Substitutions in a nanobody against a Methanosarcinales Mrr domain protein

The target is a restriction endonuclease type IV Mrr domain-containing protein from Methanosarcinales, and the sequence used here may be a single domain of it. The site spans two helical stretches, a strand and the neighboring loops. The binder is a nanobody (VHH). Every structure and outcome here is a prediction, and none rests on a binding measurement.

Target sequence: MYNTKLEKYLKDNIEFDLVGTDDNTAYIFEIKWRNKKTSYKDINNLVQKISNSEFRTQKKRVIFISKSGYTQSALESAGQHEVELLNRHMKKVTIQDS

Starting nanobody: QVQLVESGGSLVQPGGSLRLSCAASGRISSNYEMGWFRQAPGKEREFVAAISLFVNTTNYADSAKGRFTLSRDNTKNTVYLQMNSLKPDDTAVYYCAAWRLLTSSLSPEDADYWGQGTQVTVSS

A model of the two together, with the target as the first chain:
Amino acid sequence: MYNTKLEKYLKDNIEFDLVGTDDNTAYIFEIKWRNKKTSYKDINNLVQKISNSEFRTQKKRVIFISKSGYTQSALESAGQHEVELLNRHMKKVTIQDS
Amino acid sequence: QVQLVESGGSLVQPGGSLRLSCAASGRISSNYEMGWFRQAPGKEREFVAAISLFVNTTNYADSAKGRFTLSRDNTKNTVYLQMNSLKPDDTAVYYCAAWRLLTSSLSPEDADYWGQGTQVTVSS
């Protein structure tokens, strides 16, 4: 459970669904609430957005939330990049859960 | 197990140019960045430039923007720092480094690998 205010973020044409700060750590969320599994392309797009954003120079946790789960390649990409994955019930998803 | 080796440091006059190279002795995962920090005498090591191995995007410290260009040879584990319009304030030991893209804040403490450094001196 996160103890910070989460707000939609838009700056310099970069958008994140929710961002908050707690103890100098930025918490950055991307949410896909649709009937399609989240793919590696969705994960890679989030990584690219962060690398081009002000959060590049900040301590951060990067979290993806997907209603319909993740493809195997999305699980692999997230593990490689250390993106945290949550399901529709806000529980962590690991490569073993696919 | 990755070793980073810098080369190209030299003495140059103000306004001059240098190109630094950093070769990695092994494969670096695409979730890493490679780049440069520098340390002037009596100062802390500071970020200069980074390139993402994932998408080849670059990031520069304010002091480097417009004068320095970081590039990567796609066929080698090598990055280059082209330094133009050099100033005495650029005098420092330049260190190649590699770090994980999402878990780093571009602080020296976050680097997983360091080179030994190459001296750049800008003096009349």
């Amino acid at each position: 459970m996160y103890n910070t205010k989460l707000e939609k973020y838009l700056k310099d044409n970069i958008e994140f669904d929710l961002v908050g700060t707690d103890d100098n750590t930025a918490y950055i969320f991307e949410i896909k609430w649709r009937n399609k599994k989240t793919s590696y392309k969705d994960i890679n797009n989030l990584v690219q957005k962060i690398s081009n954003s002000e959060f590049r120079t900040q301590k951060k946790r990067v979290i993806f939330i997907s209603k319909s789960g993740y493809t195997q390649s999305a699980l692999e990409s997230a593990g490689q990049h250390e993106v945290e994955l949550l399901n529709r019930h806000m529980k962590k998803v690991t490569i073993q859960d696919s | 197990q990755v070793q980073l080796v810098e080369s190209g440091g030299s003495l140059v006059q103000p306004g001059g140019s240098l190109r630094l190279s950093c070769a990695a002795s092994g494969r670096i995962s695409s979730n890493y960045e490679m780049g440069w920090f520098r340390q002037a005498p009596g100062k802390e090591r500071e970020f200069v430039a980074a390139i993402s191995l994932f998408v080849n995007t670059t990031n520069y410290a304010d002091s480097a923007k417009g004068r320095f260009t970081l590039s990567r040879d796609n066929t080698k584990n090598t990055v280059y720092l082209q330094m133009n319009s050099l100033k005495p304030d650029d005098t420092a030991v330049y260190y190649c480094a590699a770090w994980r893209l999402l878990t780093s804040s571009l602080s020296p403490e976050d680097a997983d690998y360091w080179g030994q450094g190459t001296q750049v001196t800008v003096s009349s």

Residues are numbered sequentially along each chain, without an antibody numbering scheme. At the start, the binder's CDR1 meets target Gln80 and His81, CDR2 lies along the helix bearing target Asn44, Val47 and Gln48, and CDR3 reaches from that helix to target Lys60, Val62 and Glu82. Each design is made from the baseline, meaning the best design so far, and compared with it.

T57N, in CDR2, comes out ahead of the starting nanobody in the prediction. Binder Thr57 only grazes target Ser51 and Asn52, whereas Asn57 hydrogen-bonds to both, including the Ser51 backbone, and its own backbone bonds to target Arg56. The amide probably reaches polar partners that the shorter threonine cannot. This design becomes the baseline.

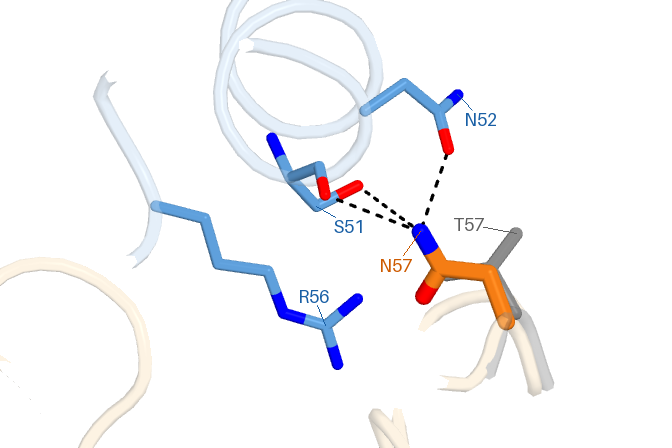
T57N beside target Ser51, Asn52 and Arg56, with the old side chain in gray, the new one in orange and target residues in blue. Only one of the repeated predictions is pictured each time, with dashes for its possible hydrogen bonds; the text follows the consensus of the predictions, so the two can differ.

S29N+F54T+L102E, with a substitution in each CDR, scores far below the baseline. Binder Ser29 only brushes target Gln80, but Phe54 rests on target Asn44, Val47 and His81, and Leu102 sits against target Val47, Ile50, Val62 and His81. The variant cannot be placed reliably. Losing a ring and bringing charge to a largely nonpolar patch could both hurt, though this design cannot separate the effects.

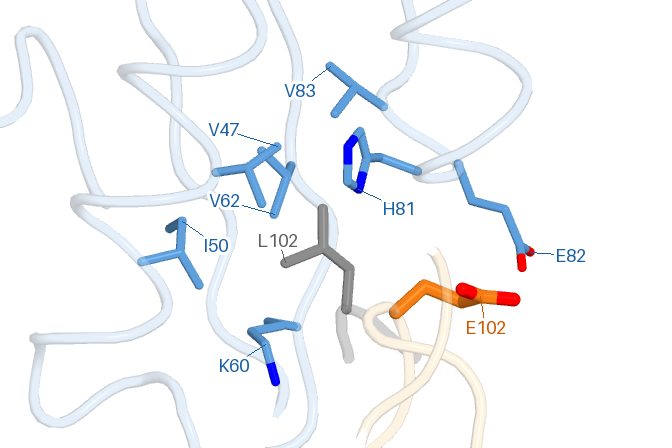
L102E laid onto the baseline pose, near target Val47, Ile50, Val62 and His81.

S104R, in CDR3, is predicted to weaken binding greatly. Binder Ser104 hydrogen-bonds through its backbone to target Lys60, and the arginine variant has no dependable pose. A backbone bond requires the loop to lie close to the target, which a long, charged side chain may prevent.

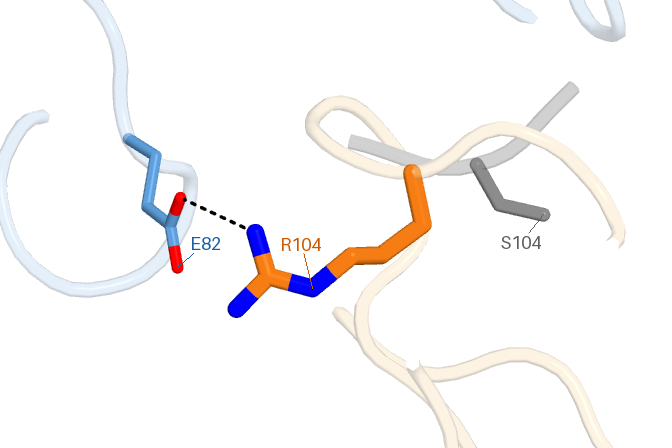
S104R with target Glu82.

P108A, further along CDR3, leaves the modelled interaction about the same. Neither proline nor alanine keeps a steady contact with the target, and the loop apparently does not depend on proline's rigidity. The baseline keeps Pro108.

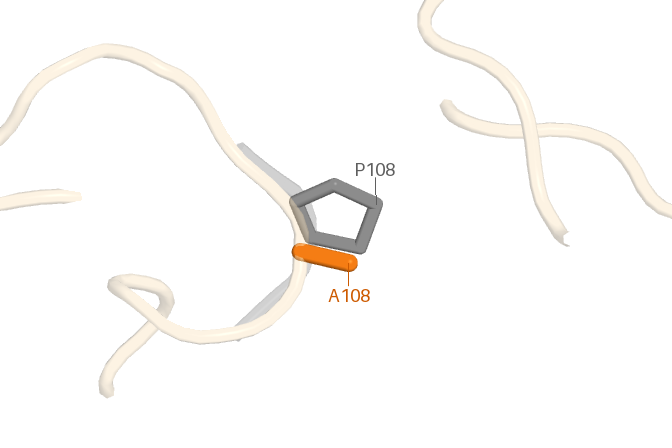
P108A, with no target residue close enough to be drawn.

With F54L, in CDR2, the modelled interaction gets weaker. The phenylalanine lies against target Asn44, Val47 and His81, while the placement of the leucine variant is uncertain. Leucine is also hydrophobic, so the breadth or flatness of the ring may be what suits this surface.

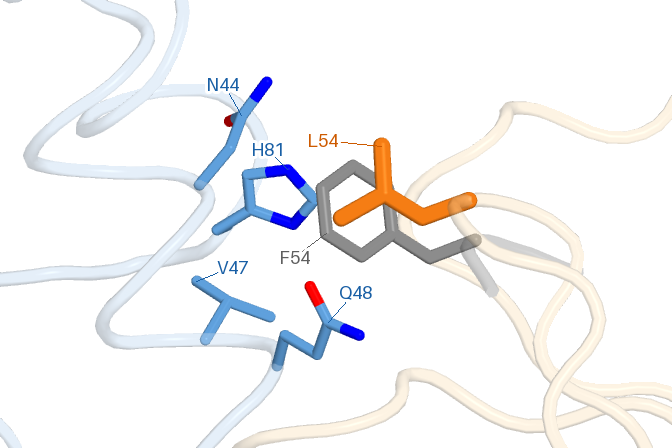
F54L among target Asn44, Val47, Gln48 and His81.

L106F, in CDR3, comes out far behind in the prediction. Binder Leu106 leans on target Thr57, and no trustworthy pose emerges with phenylalanine. The larger, stiffer ring may not fit the space that leucine occupies.

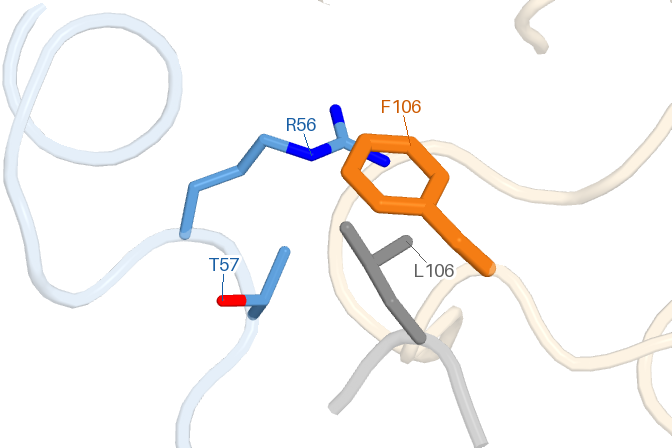
L106F next to target Arg56 and Thr57.

R100G, also in CDR3, is predicted to diminish binding sharply. Binder Arg100 forms a salt bridge with target Glu82, which glycine cannot make, and the variant's position is unresolved. The lost charge pair is a likely cause, perhaps along with a floppier loop.

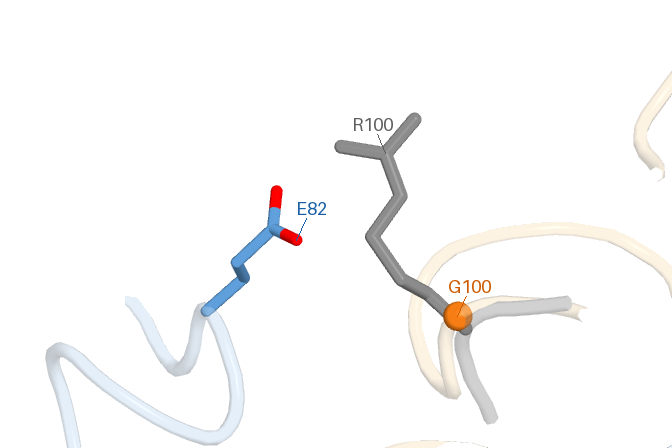
R100G laid onto the baseline pose, with target Glu82.

L102K scores far below the baseline. It puts a charge where the CDR3 leucine touches target Val47, Ile50, Val62 and His81, and no reliable pose results. Because this substitution is made alone, it is clearer evidence that the patch prefers a nonpolar side chain, consistent with the earlier design containing glutamate here.

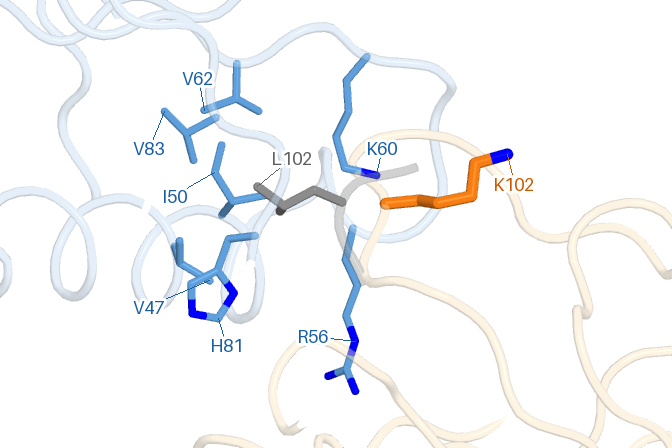
L102K laid onto the baseline pose, near target Val47, Ile50, Val62 and His81.

N56G+L102I+T103N, spanning CDR2 and CDR3, is predicted to boost binding greatly. Binder position 56 has no steady target contact before or after. Ile102 lies against target Val62 and Glu82, a shift from leucine's patch, and Asn103 only skims the Glu82 that Thr103 rested on. Binder Leu106 also gains a backbone-to-backbone hydrogen bond with target Thr57. CDR3 may be settling into a better shape, but this design alone credits no single substitution. All three enter the baseline.

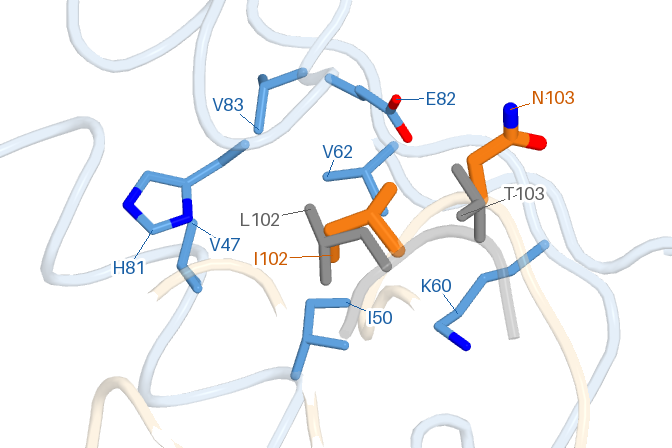
L102I and T103N with target Val47, Ile50, Val62, His81 and Glu82.

S29G, in CDR1, scores level with the new baseline. The serine's faint touch on target Gln80 disappears, as does the contact of binder Asn59 with target Arg56. Neither seems to contribute much here, and Ser29 stays.

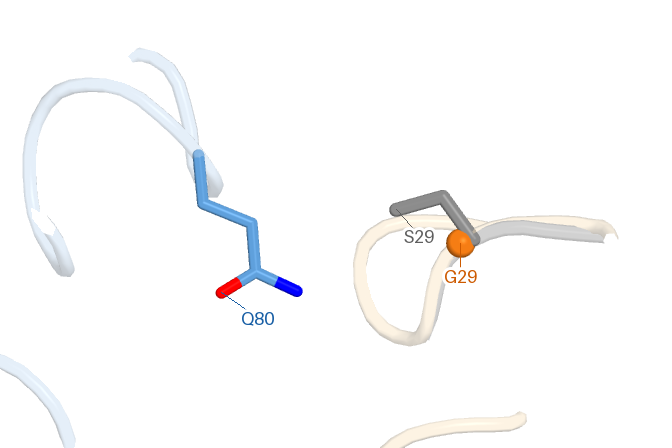
S29G near target Gln80.

With N103V, in CDR3, the modelled interaction gets stronger. Valine sits against target Glu82, which asparagine hardly reaches. Binder Ile102 gains contact with target Val47 and binder Ser105 with target Gln58, although binder Thr58 loses a backbone hydrogen bond to target Arg56. A compact, branched side chain plausibly suits the nonpolar stem of the glutamate and steadies the loop. Val103 is carried forward.

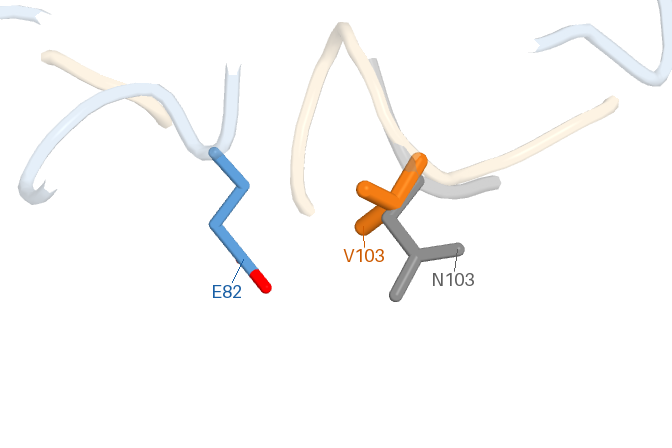
N103V beside target Glu82.

L106A, in CDR3, is predicted to weaken binding by a wide margin. Leucine both touches target Thr57 and shares a backbone hydrogen bond with it, whereas alanine holds no steady contact. The pose shifts, and binder Asn31, Arg100 and Ile102 lose their packing against target His81, Glu82 and Val47, respectively. Taken with L106F, this suggests that a side chain of about leucine's size anchors the loop.

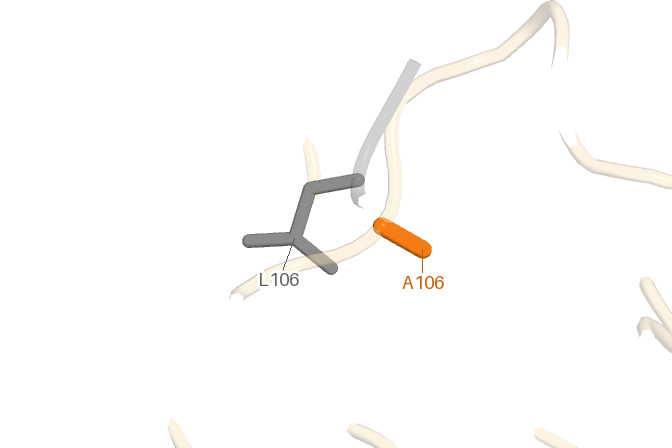
L106A with the earlier binder laid onto the new pose and no target residue close enough to be drawn.

V55P, in CDR2, falls far behind in the prediction. Binder Val55 rests on target Gln48, and the proline variant cannot be positioned with confidence. Proline restricts the backbone and removes its amide hydrogen, so it may distort the turn that also presents binder Phe54.

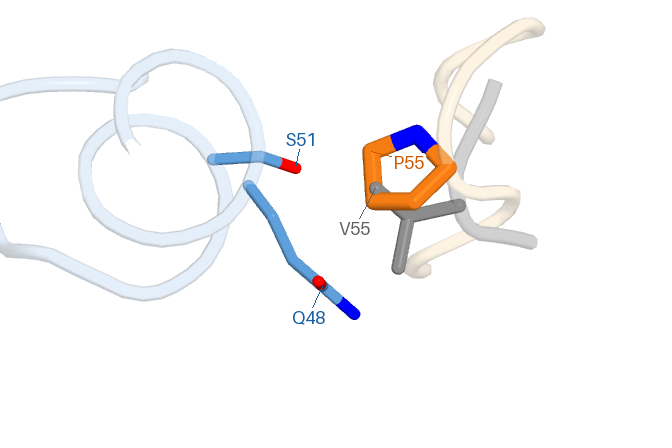
V55P with target Gln48 and Ser51.

F54L, now made on the current baseline, scores far below it. Leucine touches target Val47 and Gln48 but misses Asn44 and His81, which the ring reaches. Binder Ile102 trades target Val47 for Lys60, binder Asn57 loses a hydrogen bond to target Ser51, and binder Val103 leaves target Glu82. By spanning both helical stretches, phenylalanine may help hold CDR2 and CDR3 in place.

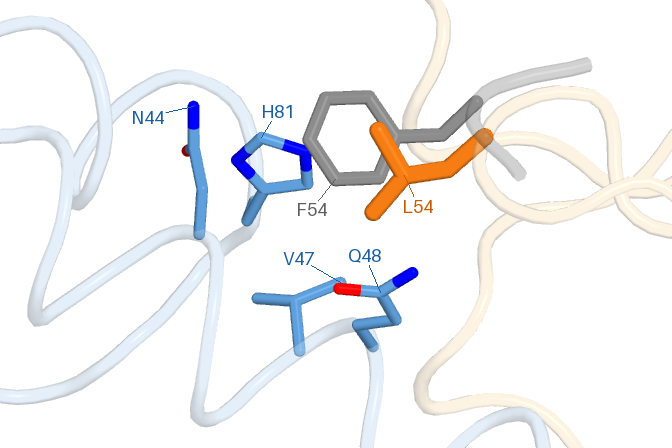
F54L with target Asn44, Val47, Gln48 and His81.

S52V+V103A+S104T makes the modelled interaction much weaker. In the baseline, CDR2 Ser52 grazes target Arg56, while in CDR3 Val103 contacts target Glu82 and the Ser104 backbone bonds to target Lys60. The variant yields no reliable pose. Reduced packing at 103 or crowding by the new branched side chains could be responsible, and their shares are unknown.

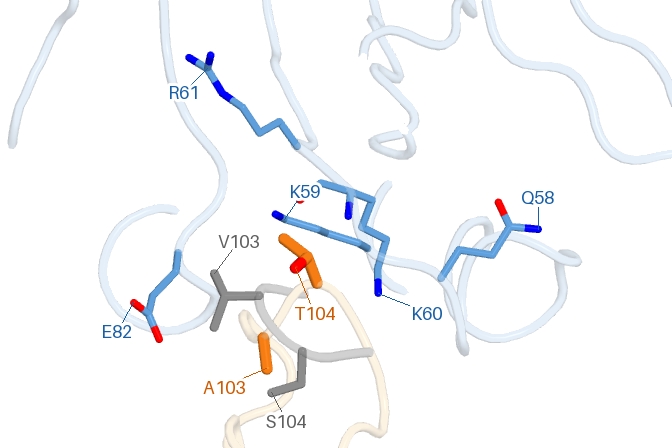
V103A and S104T laid onto the baseline pose, near target Gln58, Lys59, Lys60 and Glu82.

I102L, which restores the starting CDR3 residue, is predicted to diminish binding greatly. In this background both isomers touch target Val47, Ile50, Val62 and His81, and the only contact lost is between binder Leu101 and target Arg56. The contacts do little to explain so large a drop. The comparison does isolate a preference for isoleucine, possibly because branching next to the backbone shapes the loop.

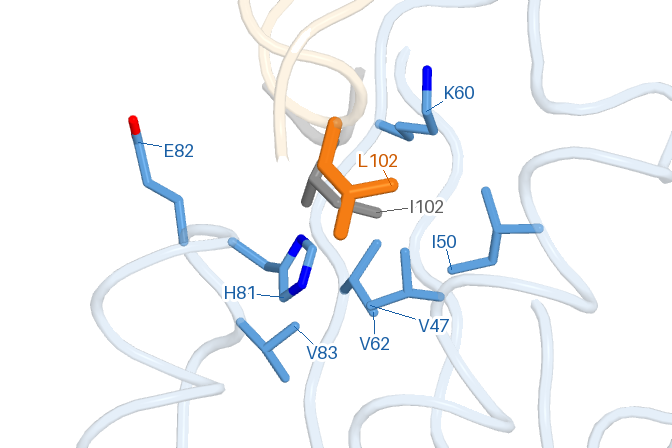
I102L among target Val47, Ile50, Val62 and His81.

F54W+I102L+S105T, across CDR2 and CDR3, comes out far behind in the prediction. It alters the ring on target Asn44, Val47 and His81, the isoleucine on the nonpolar patch, and the serine against target Gln58 and Lys59. The new contacts are unknown because the pose is uncertain. I102L is already very costly alone, so little can be concluded about tryptophan or threonine.

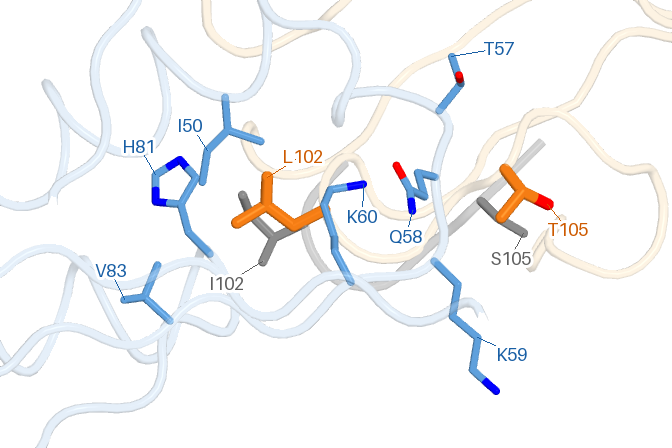
I102L and S105T with target Ile50, Gln58, Lys59 and His81.

The best design overall is N56G+T57N+L102I+T103V relative to the starting nanobody. It scores far above the start, and its interface is predicted with confidence.

Final nanobody: QVQLVESGGSLVQPGGSLRLSCAASGRISSNYEMGWFRQAPGKEREFVAAISLFVGNTNYADSAKGRFTLSRDNTKNTVYLQMNSLKPDDTAVYYCAAWRLIVSSLSPEDADYWGQGTQVTVSS

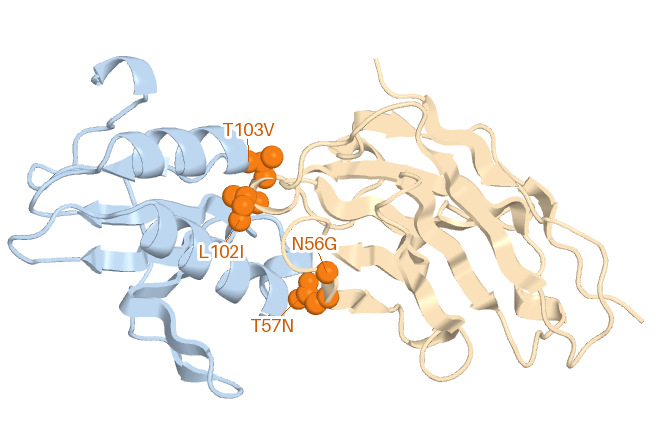
The whole final complex, with the target in pale blue, the binder in pale orange and the side chains that differ from the start as orange spheres.

Against this target, the predictions favor closely fitted nonpolar side chains bordered by polar contacts. On the binder, that means isoleucine at 102 for the patch of target Val47, Ile50, Val62 and His81, phenylalanine at 54 across target Asn44, Val47 and His81, leucine at 106 on target Thr57, and valine in preference to asparagine at 103 beside target Glu82. Around these, they favor binder Arg100 paired with target Glu82, and binder Asn57 hydrogen-bonded to target Ser51, Asn52 and Arg56. Binder Gly56 belongs to the best design, but its own effect is never isolated.

The predictions disfavor charge or even leucine at binder position 102, leucine in place of the ring at 54, a much smaller or an aromatic side chain at 106, glycine at 100, proline in place of Val55 and arginine in place of the small Ser104. The single substitutions at binder positions 29 and 108, which have little or no target contact, make no clear difference.